Biochemist: A leucine sits amid acidic side chains on one helix of our target, a response regulator receiver domain-containing protein from Desulfomicrobium. The binder is a nanobody, and both chains are numbered sequentially, without an antibody scheme.

Target: MAKILIADDSLFQRLVLSKIVKAQQYDFIEAKNGLEALDILRSHKPDLALLDLNMPELSGLEVLEAASQEGLETDIVVITADIQETTRERCFALGARKILSKPPKEQEVLDALNQLISKN

Starting binder: DVQLQASGGGSVQAGGSLRLSCVASQNTADLFMMGWYRQVPGSQRERVALIVGNLIIYAGSVEGRFTISRDNAKNSIYLQMNNLKPEDSAVYYCRAFSGTFYWGQGTQVTVSS

This is the structural model for those sequences.
């Protein structure tokens, strides 16, 4: 069973995303700040991460940078309200696999899960 | 439970230097994050410098003047503070994260103009 990290400081956003992930019969782990998110990336090695950029303790960009420097292999999908192209370019440069705008459409989340989670 | 003991605070004139030390009760190699925060009266504690994994992060206001380091053989982190300014005056706290957060006791830094 695939395990998805859901990292966002908003309880509402985590509930929306966890409902989508659970409907796909995946398990999930929540993080409410960037330090929890990075700790989970290191210790649990989830199959995919859904990562907000605006989190306390560490921002999502700081999580991406740390994950890249440590060579962590989990694919990261950024979900952000920040639509600036420079932010998007920086996320991709730091290894993000996809970037979704908040509020994410359910189908966009499903497409990312299907594309990035290994079925074999 | 992690206990943190900070020391090295004091009074200096602007332009001076201080070195803060924080000793942890367990091996610092096993602590995911260690760092320094500071607080002026009436404000929340703010991040000054962190070591998290291989990443070192500084607050913009101290970058180039402060250096954080870790010595795992001594279970310690340090904050070398150079070119101190009056706005650096605060209580400085050592912090760690390993599943949960731990705070040390504060050490007062006072920088006079």
């Amino acid at each position: 069973m695939a395990k998805i990290l859901i990292a966002d400081d908003s309880l509402f956003q985590r509930l929306v995303l966890s409902k989508i992930v659970k409907a796909q019969q995946y398990d999930f782990i929540e993080a409410k700040n960037g330090l929890e998110a990075l700790d989970i990336l290191r210790s649990h090695k989830p199959d995919l991460a859904l990562l907000d950029l605006n989190m306390p303790e560490l921002s999502g960009l700081e999580v991406l940078e740390a994950a890249s420097q440590e060579g962590l292999e989990t694919d990261i999908v950024v979900i952000t309200a920040d639509i600036q192209e420079t932010t998007r370019e920086r996320c991709f440069a730091l290894g993000a696999r996809k970037i979704l705008s908040k509020p994410p459409k359910e189908q966009e989340v499903l497409d990312a899960l299907n594309q990035l989670i290994s079925k074999n | 439970d992690v206990q943190l003991q900070a020391s090295g605070g004091g009074s200096v004139q602007a332009g001076g230097s201080l070195r803060l030390s924080c000793v942890a009760s367990q091996n610092t190699a096993d602590l995911f994050m260690m760092g320094w925060y500071r607080q002026v009266p009436g404000s929340q504690r703010e991040r000054v410098a962190l070591i998290v994994g291989n990443l070192i992060i500084y607050a913009g206001s101290v970058e180039g003047r402060f250096t954080i380091s870790r010595d795992n053989a001594k279970n310690s982190i340090y904050l070398q503070m150079n070119n101190l300014k009056p706005e650096d005056s605060a209580v400085y706290y050592c912090r760690a994260f390993s599943g949960t957060f731990y705070w040390g006791q504060g050490t007062q830094v006072t920088v006079s103009s």

Structural biologist: That leucine is the target's L35. Every structure and binding outcome we discuss is computed, not measured. Initially, the binder's CDR1 and CDR3 meet the L35 helix, while CDR2 reaches the helix bearing E62, E65 and A66. Binder R47 and R95 form salt bridges with target E62 and E57, respectively.

Biochemist: The first mutant is F97W, in CDR3, where the phenylalanine rests against target D39. Does it bind more tightly than the start?

Structural biologist: Yes, it is predicted to, and it becomes the baseline. W97 reaches target E36 and hydrogen-bonds to D39, although binder V52 loses touch with L35. The larger ring and its NH donor plausibly suit this acidic spot.

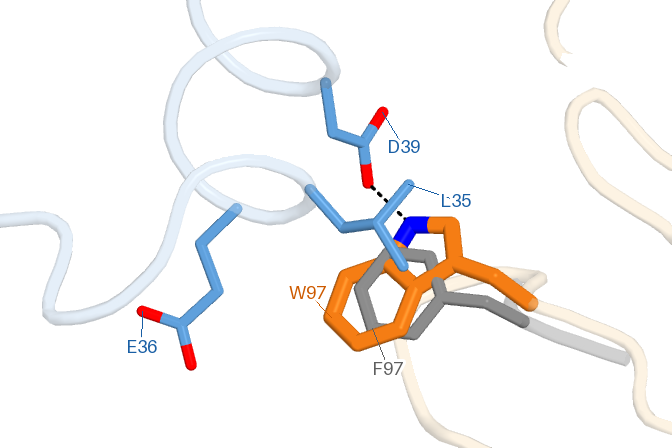
F97W beside target L35, E36 and D39, with the old side chain gray, the new one orange and target residues blue. Here and below, any dashes link polar atoms that lie close in one sampled model; only those that persist from model to model count as bonds in the text.

Biochemist: In CDR2, G53 only grazes target E70. Does G53V improve recognition?

Structural biologist: No, predicted recognition is about the same, so the baseline stands. V53 meets target R42 and W97 picks up L35, without evident benefit.

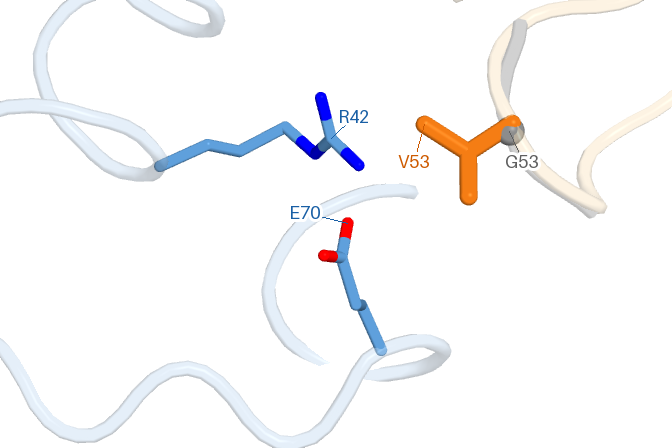
G53V with target R42 and E70.

Biochemist: Take F32L+W97Y. F32, in CDR1, lies against target L35, L38, D39 and R42, and W97 against E36 and D39. Does the complex tighten or loosen?

Structural biologist: It tightens in the model, and both edits enter the baseline. L32 keeps the phenylalanine's partners, while Y97 touches L35 and D39 without the hydrogen bond. The smaller pair may fit around L35 better, but neither edit can be credited separately.

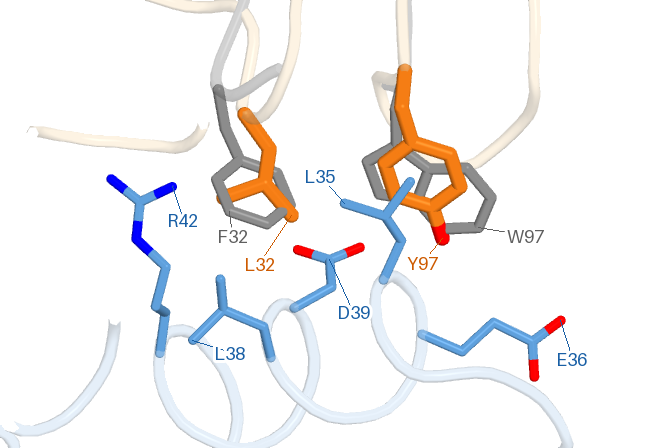
F32L+W97Y with target L35, E36, L38, D39 and R42.

Biochemist: Is L55Q+Y97E favourable? L55, in CDR2, covers target E65, A66 and Q69, and Y97 touches L35 and D39.

Structural biologist: No, it is predicted to be highly unfavourable. The binder cannot be placed reliably, so there are no contacts to read. A glutamate near D39 could be repelled, and glutamine would give up a hydrophobic contact.

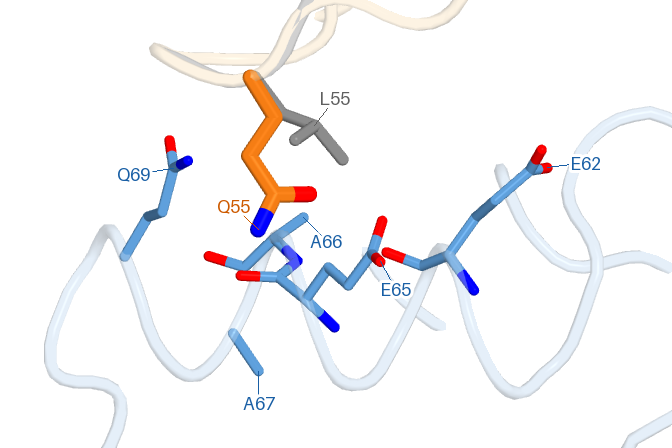
L55Q, laid onto the earlier design's pose, with target E62, E65, A66, A67 and Q69.

Biochemist: L32F+L55N restores the ring against target L35, L38, D39 and R42, and replaces the leucine over A66. How does it rank?

Structural biologist: Far below the baseline in predicted binding. F32 keeps those partners, while N55 retains A66 and hydrogen-bonds to E70 but leaves E65 and Q69. Since earlier baselines carried F32, I suspect the lost packing at 55, though it isn't isolated.

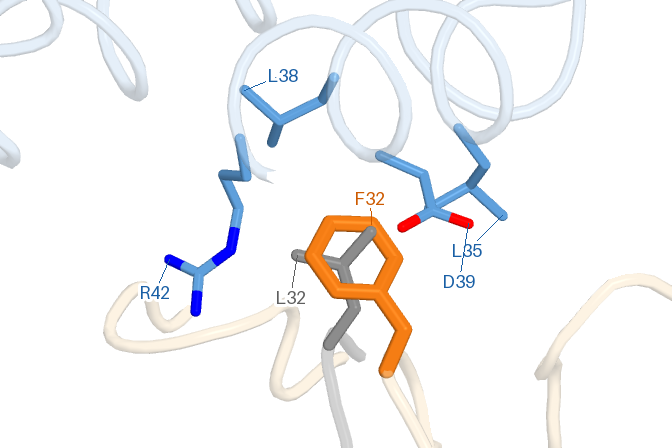
L32F with target L35, L38, D39 and R42.

Biochemist: Should L50F+F101I go into affinity maturation? L50, in CDR2, brushes target L58, and F101, in CDR3, lies against L35 and E57.

Structural biologist: No, it is expected to undermine binding. F50 settles against L58, but I101 only skims E57, and both it and binder L32 lose L35. Uncovering that leucine may outweigh the gain.

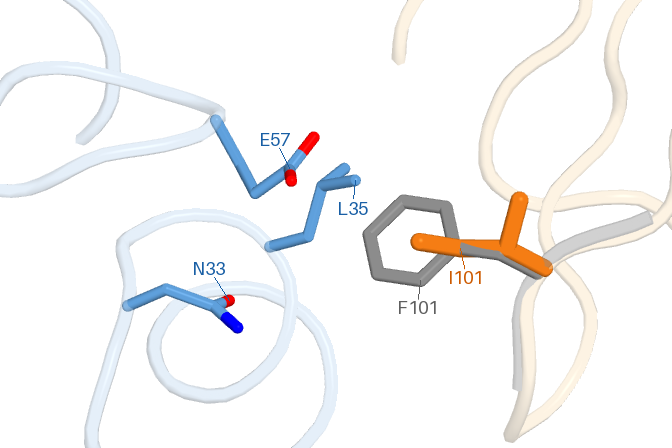
F101I with target N33, L35 and E57.

Biochemist: F101R alone replaces that ring on target L35 and E57 with a positive charge. Is binding tighter?

Structural biologist: No, predicted binding is much weaker. R101 loses L35 and hardly reaches E57, forming no salt bridge. This single edit suggests that the ring's packing matters more than a complementary charge.

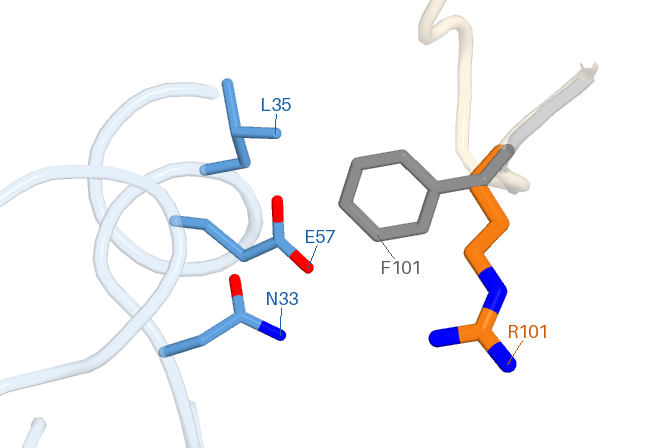
F101R with target N33, L35 and E57.

Biochemist: L32T+F101L changes two residues touching target L35, with L32 also meeting L38, D39 and R42. Does recognition improve?

Structural biologist: No, it worsens in the prediction. T32 keeps only D39, with a hydrogen bond, and L101 only E57. Both let go of L35, and the polar bond apparently cannot compensate.

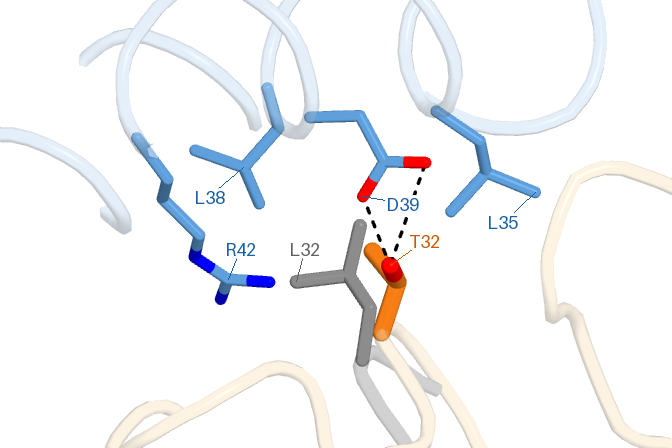
L32T with target L35, L38, D39 and R42.

Biochemist: In L32I+M33Y, both original CDR1 residues touch target L35. Tighter or looser?

Structural biologist: The modelled complex is far looser. Y33 still touches L35, but I32 holds only D39 and R42, losing both target leucines. Branching near the backbone at 32, or bulk at 33, could spoil the fit.

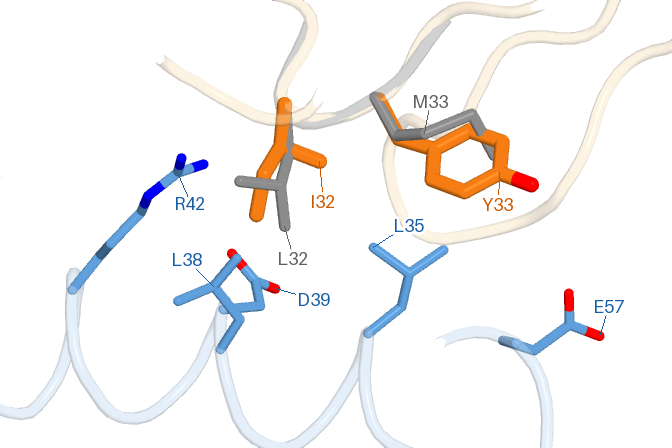
L32I+M33Y with target L35, L38, D39, R42 and E57.

Biochemist: L55R+F101S replaces the leucine on target E65, A66 and Q69 and the ring on L35 and E57. Is that favourable?

Structural biologist: No, strongly unfavourable by prediction. R55 gains a salt bridge to E65 but leaves A66, and S101 makes no lasting contact. One ion pair probably cannot repay the hydrophobic packing lost.

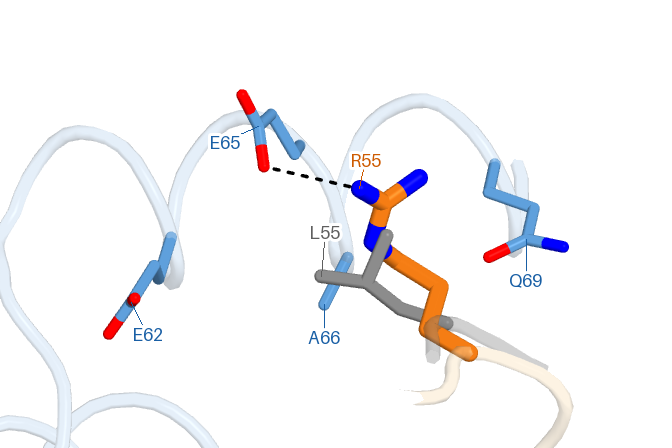
L55R with target E62, E65, A66 and Q69.

Biochemist: Where does L32K+L55P rank? Those leucines contact the target's L35 helix and A66 helix, respectively.

Structural biologist: Its predicted binding falls far below the baseline. K32 merely brushes D39 and R42, and P55 keeps A66 and Q69 but loses E65. Binder M33 gains L38 and D39, and V52's backbone bonds to R42, suggesting a shifted fit that replaces the leucines poorly.

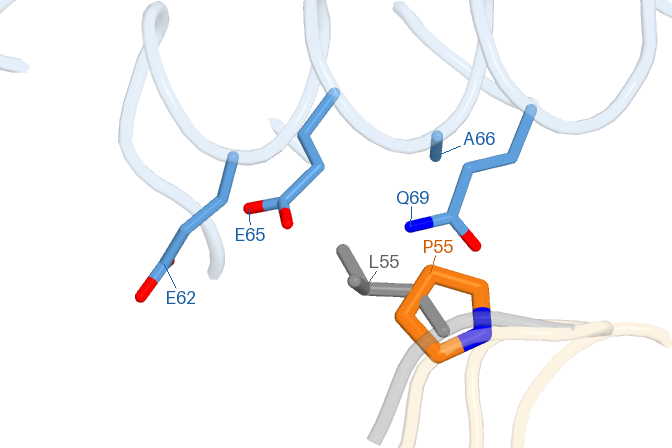
L55P with target E62, E65, A66 and Q69.

Biochemist: Would you take L32V+N54R into maturation? L32 spans target L35, L38, D39 and R42, while N54, in CDR2, just reaches Q69.

Structural biologist: No, it is predicted to weaken binding. R54 hydrogen-bonds to Q69's backbone, but V32 retains only D39. Valine may be too short to reach the target leucines.

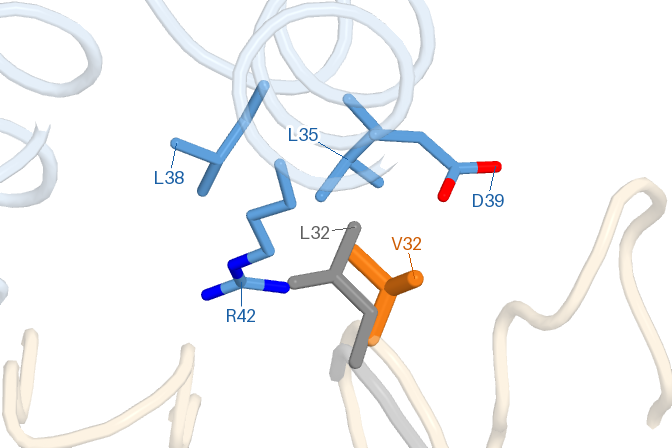
L32V with target L35, L38, D39 and R42.

Biochemist: Does L50E+L55V bind more tightly? L50 lightly touches target L58, and L55 covers E65, A66 and Q69.

Structural biologist: No, computed binding is much weaker, and no trustworthy arrangement emerges. A new carboxylate near target E57 and E62 might be repelled, and valine has less reach, but both explanations are conjecture.

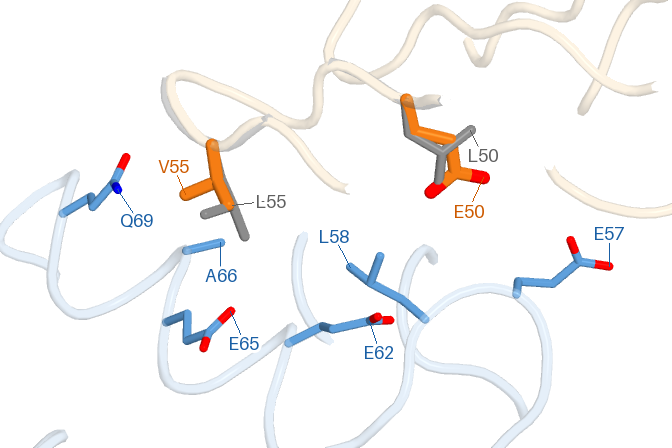
L50E+L55V, laid onto the earlier design's pose, with target E57, L58, E62, E65, A66 and Q69.

Biochemist: L55W+F101Y enlarges the residue over target A66 and adds a hydroxyl to the ring on L35 and E57. Is recognition better?

Structural biologist: No, predicted recognition is far worse. Both positions keep their partners, Y101 hydrogen-bonds to target N33, and Y97 bonds to D39. The contacts don't explain this loss.

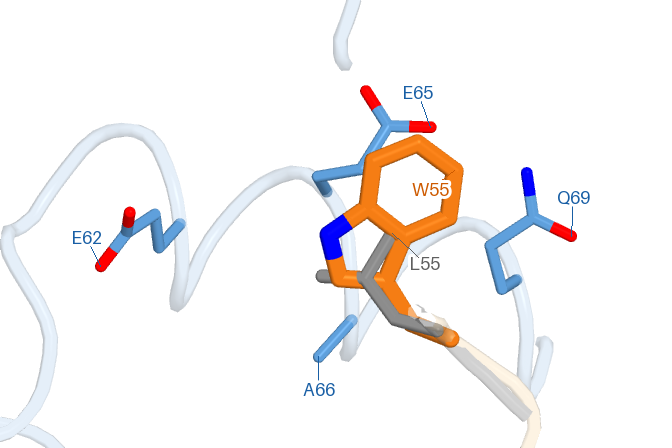
L55W with target E62, E65, A66 and Q69.

Biochemist: Does L31F+N54R tighten or loosen the complex? L31, in CDR1, has no regular target partner, and N54 grazes Q69.

Structural biologist: Neither; the modelled complex is about as tight, and the baseline stays. F31 finds no partner, and R54 again bonds to Q69's backbone. That tolerance points to L32V as the likelier cost in L32V+N54R.

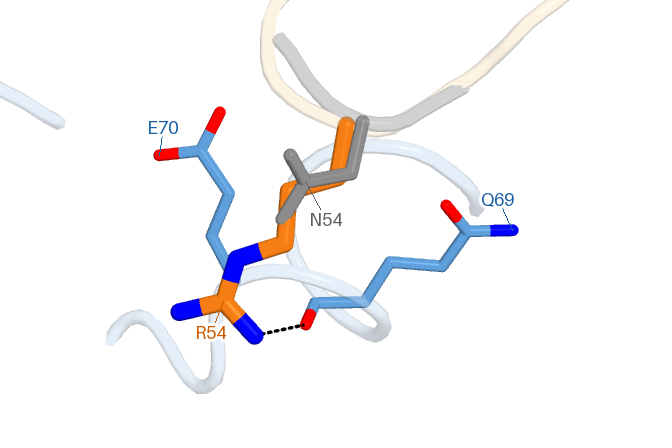
N54R with target Q69 and E70.

Biochemist: A29, also in CDR1, makes no consistent target contact. Is A29S favourable?

Structural biologist: It is neutral in the prediction and isn't kept. Serine makes no consistent contact either, so this position probably lies outside the interface.

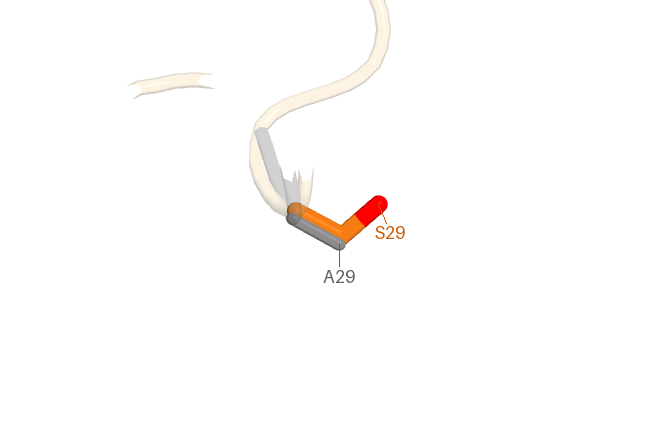
A29S, with no target residue close enough to draw.

Biochemist: How does M33I+Y97W rank? M33 touches target L35, and Y97 touches L35 and D39.

Structural biologist: Far below the baseline for predicted binding. I33 keeps L35, and W97 adds E36 and the D39 hydrogen bond, but binder L32 loses L35, L38 and D39. Tryptophan helped earlier, alongside F32 and M33, so the neighbours may determine what fits.

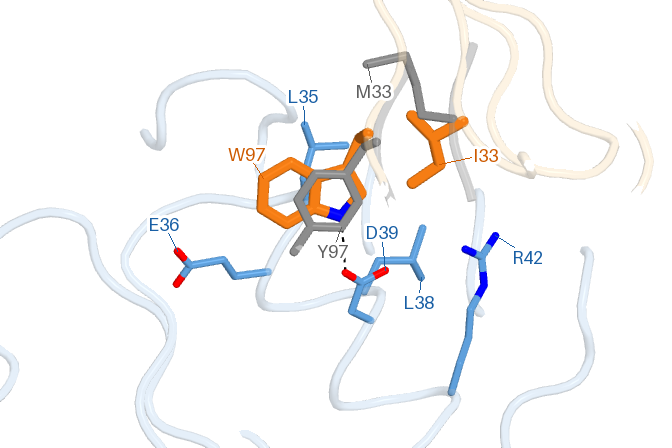
M33I+Y97W with target L35, E36, L38, D39 and R42.

Biochemist: Should L31F+G53V go into maturation? L31 stays clear of the target, and G53 skims E70.

Structural biologist: Yes, it is predicted to boost binding, and it becomes the baseline. V53 lies against R42 and E70, plausibly filling space the glycine left, while F31 still has no steady partner. Yet G53V was neutral on an earlier baseline, as was L31F alongside N54R, so the credit goes to the pair in this background.

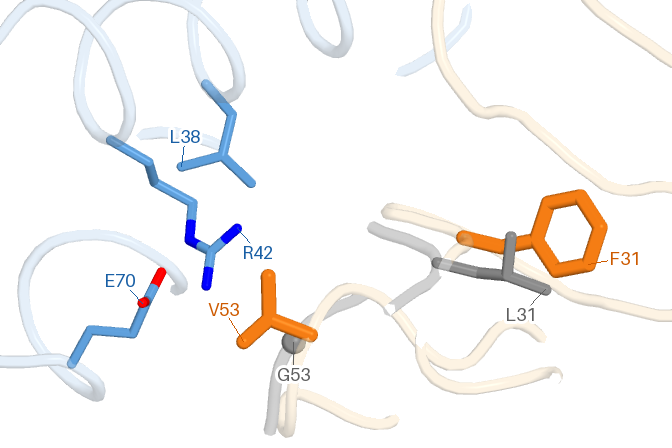
L31F+G53V with target L38, R42 and E70.

Biochemist: Does V53R+F101Y bind more tightly? V53 meets target R42 and E70, and F101 meets L35 and E57.

Structural biologist: No, binding is predicted to weaken. R53 loses E70 and brings its positive charge close to R42, while Y101 keeps its partners and bonds to target N33. Repulsion is plausible, but both mutants carrying F101Y fared worse, so the hydroxyl may contribute.

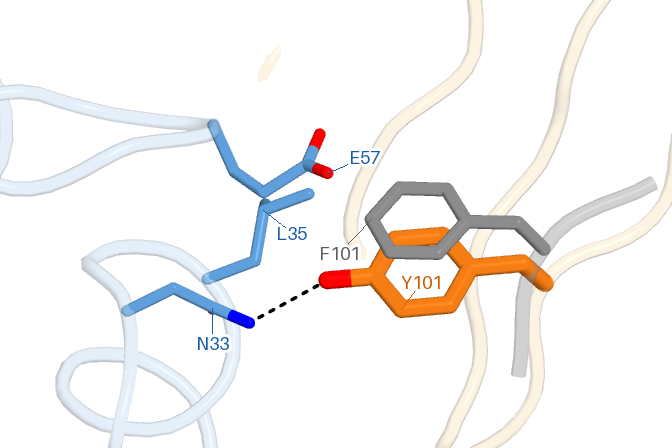
F101Y with target N33, L35 and E57.

Biochemist: Which design is best overall?

Structural biologist: The one carrying L31F+F32L+G53V+F97Y relative to the start. Its predicted binding is far better than the start's, and its interface is confidently modelled.

Final binder: DVQLQASGGGSVQAGGSLRLSCVASQNTADFLMMGWYRQVPGSQRERVALIVVNLIIYAGSVEGRFTISRDNAKNSIYLQMNNLKPEDSAVYYCRAYSGTFYWGQGTQVTVSS

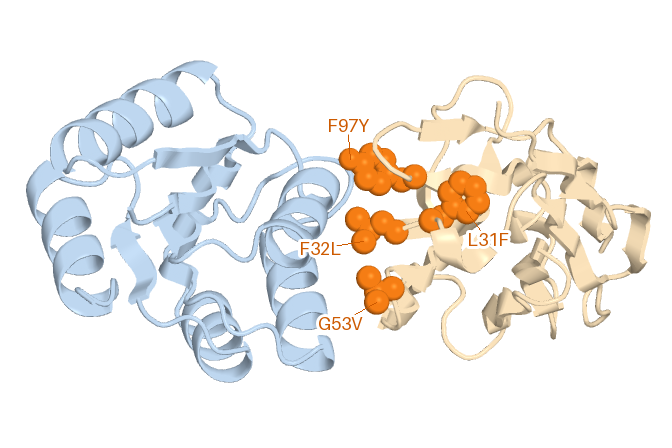
The final complex, with the target pale blue, the binder pale orange and side chains that differ from the start as orange spheres.

Biochemist: So what does this target want from a binder?

Structural biologist: The predictions favour hydrophobic cover around target L35, supplied by binder L32, M33, Y97 and F101. They prefer leucine at 32, reaching L38 too, flexible methionine at 33, an aromatic at 97 and phenylalanine at 101. Across the site, they favour leucine at 55 over target A66, and valine at 53 against R42 and E70, in company with F31. Binder V52 and I57 add packing against target L58 and E62, while R47 and R95 keep their salt bridges to E62 and E57, though none of these was varied.

The predictions argue against shortened, beta-branched or charged residues at 32, and against replacing M33, L55 or F101, although most of that evidence comes from paired edits. Acids facing this acidic surface and a positive charge beside target R42 also look risky. Above all, they disfavour trading hydrophobic packing for an extra hydrogen bond or salt bridge.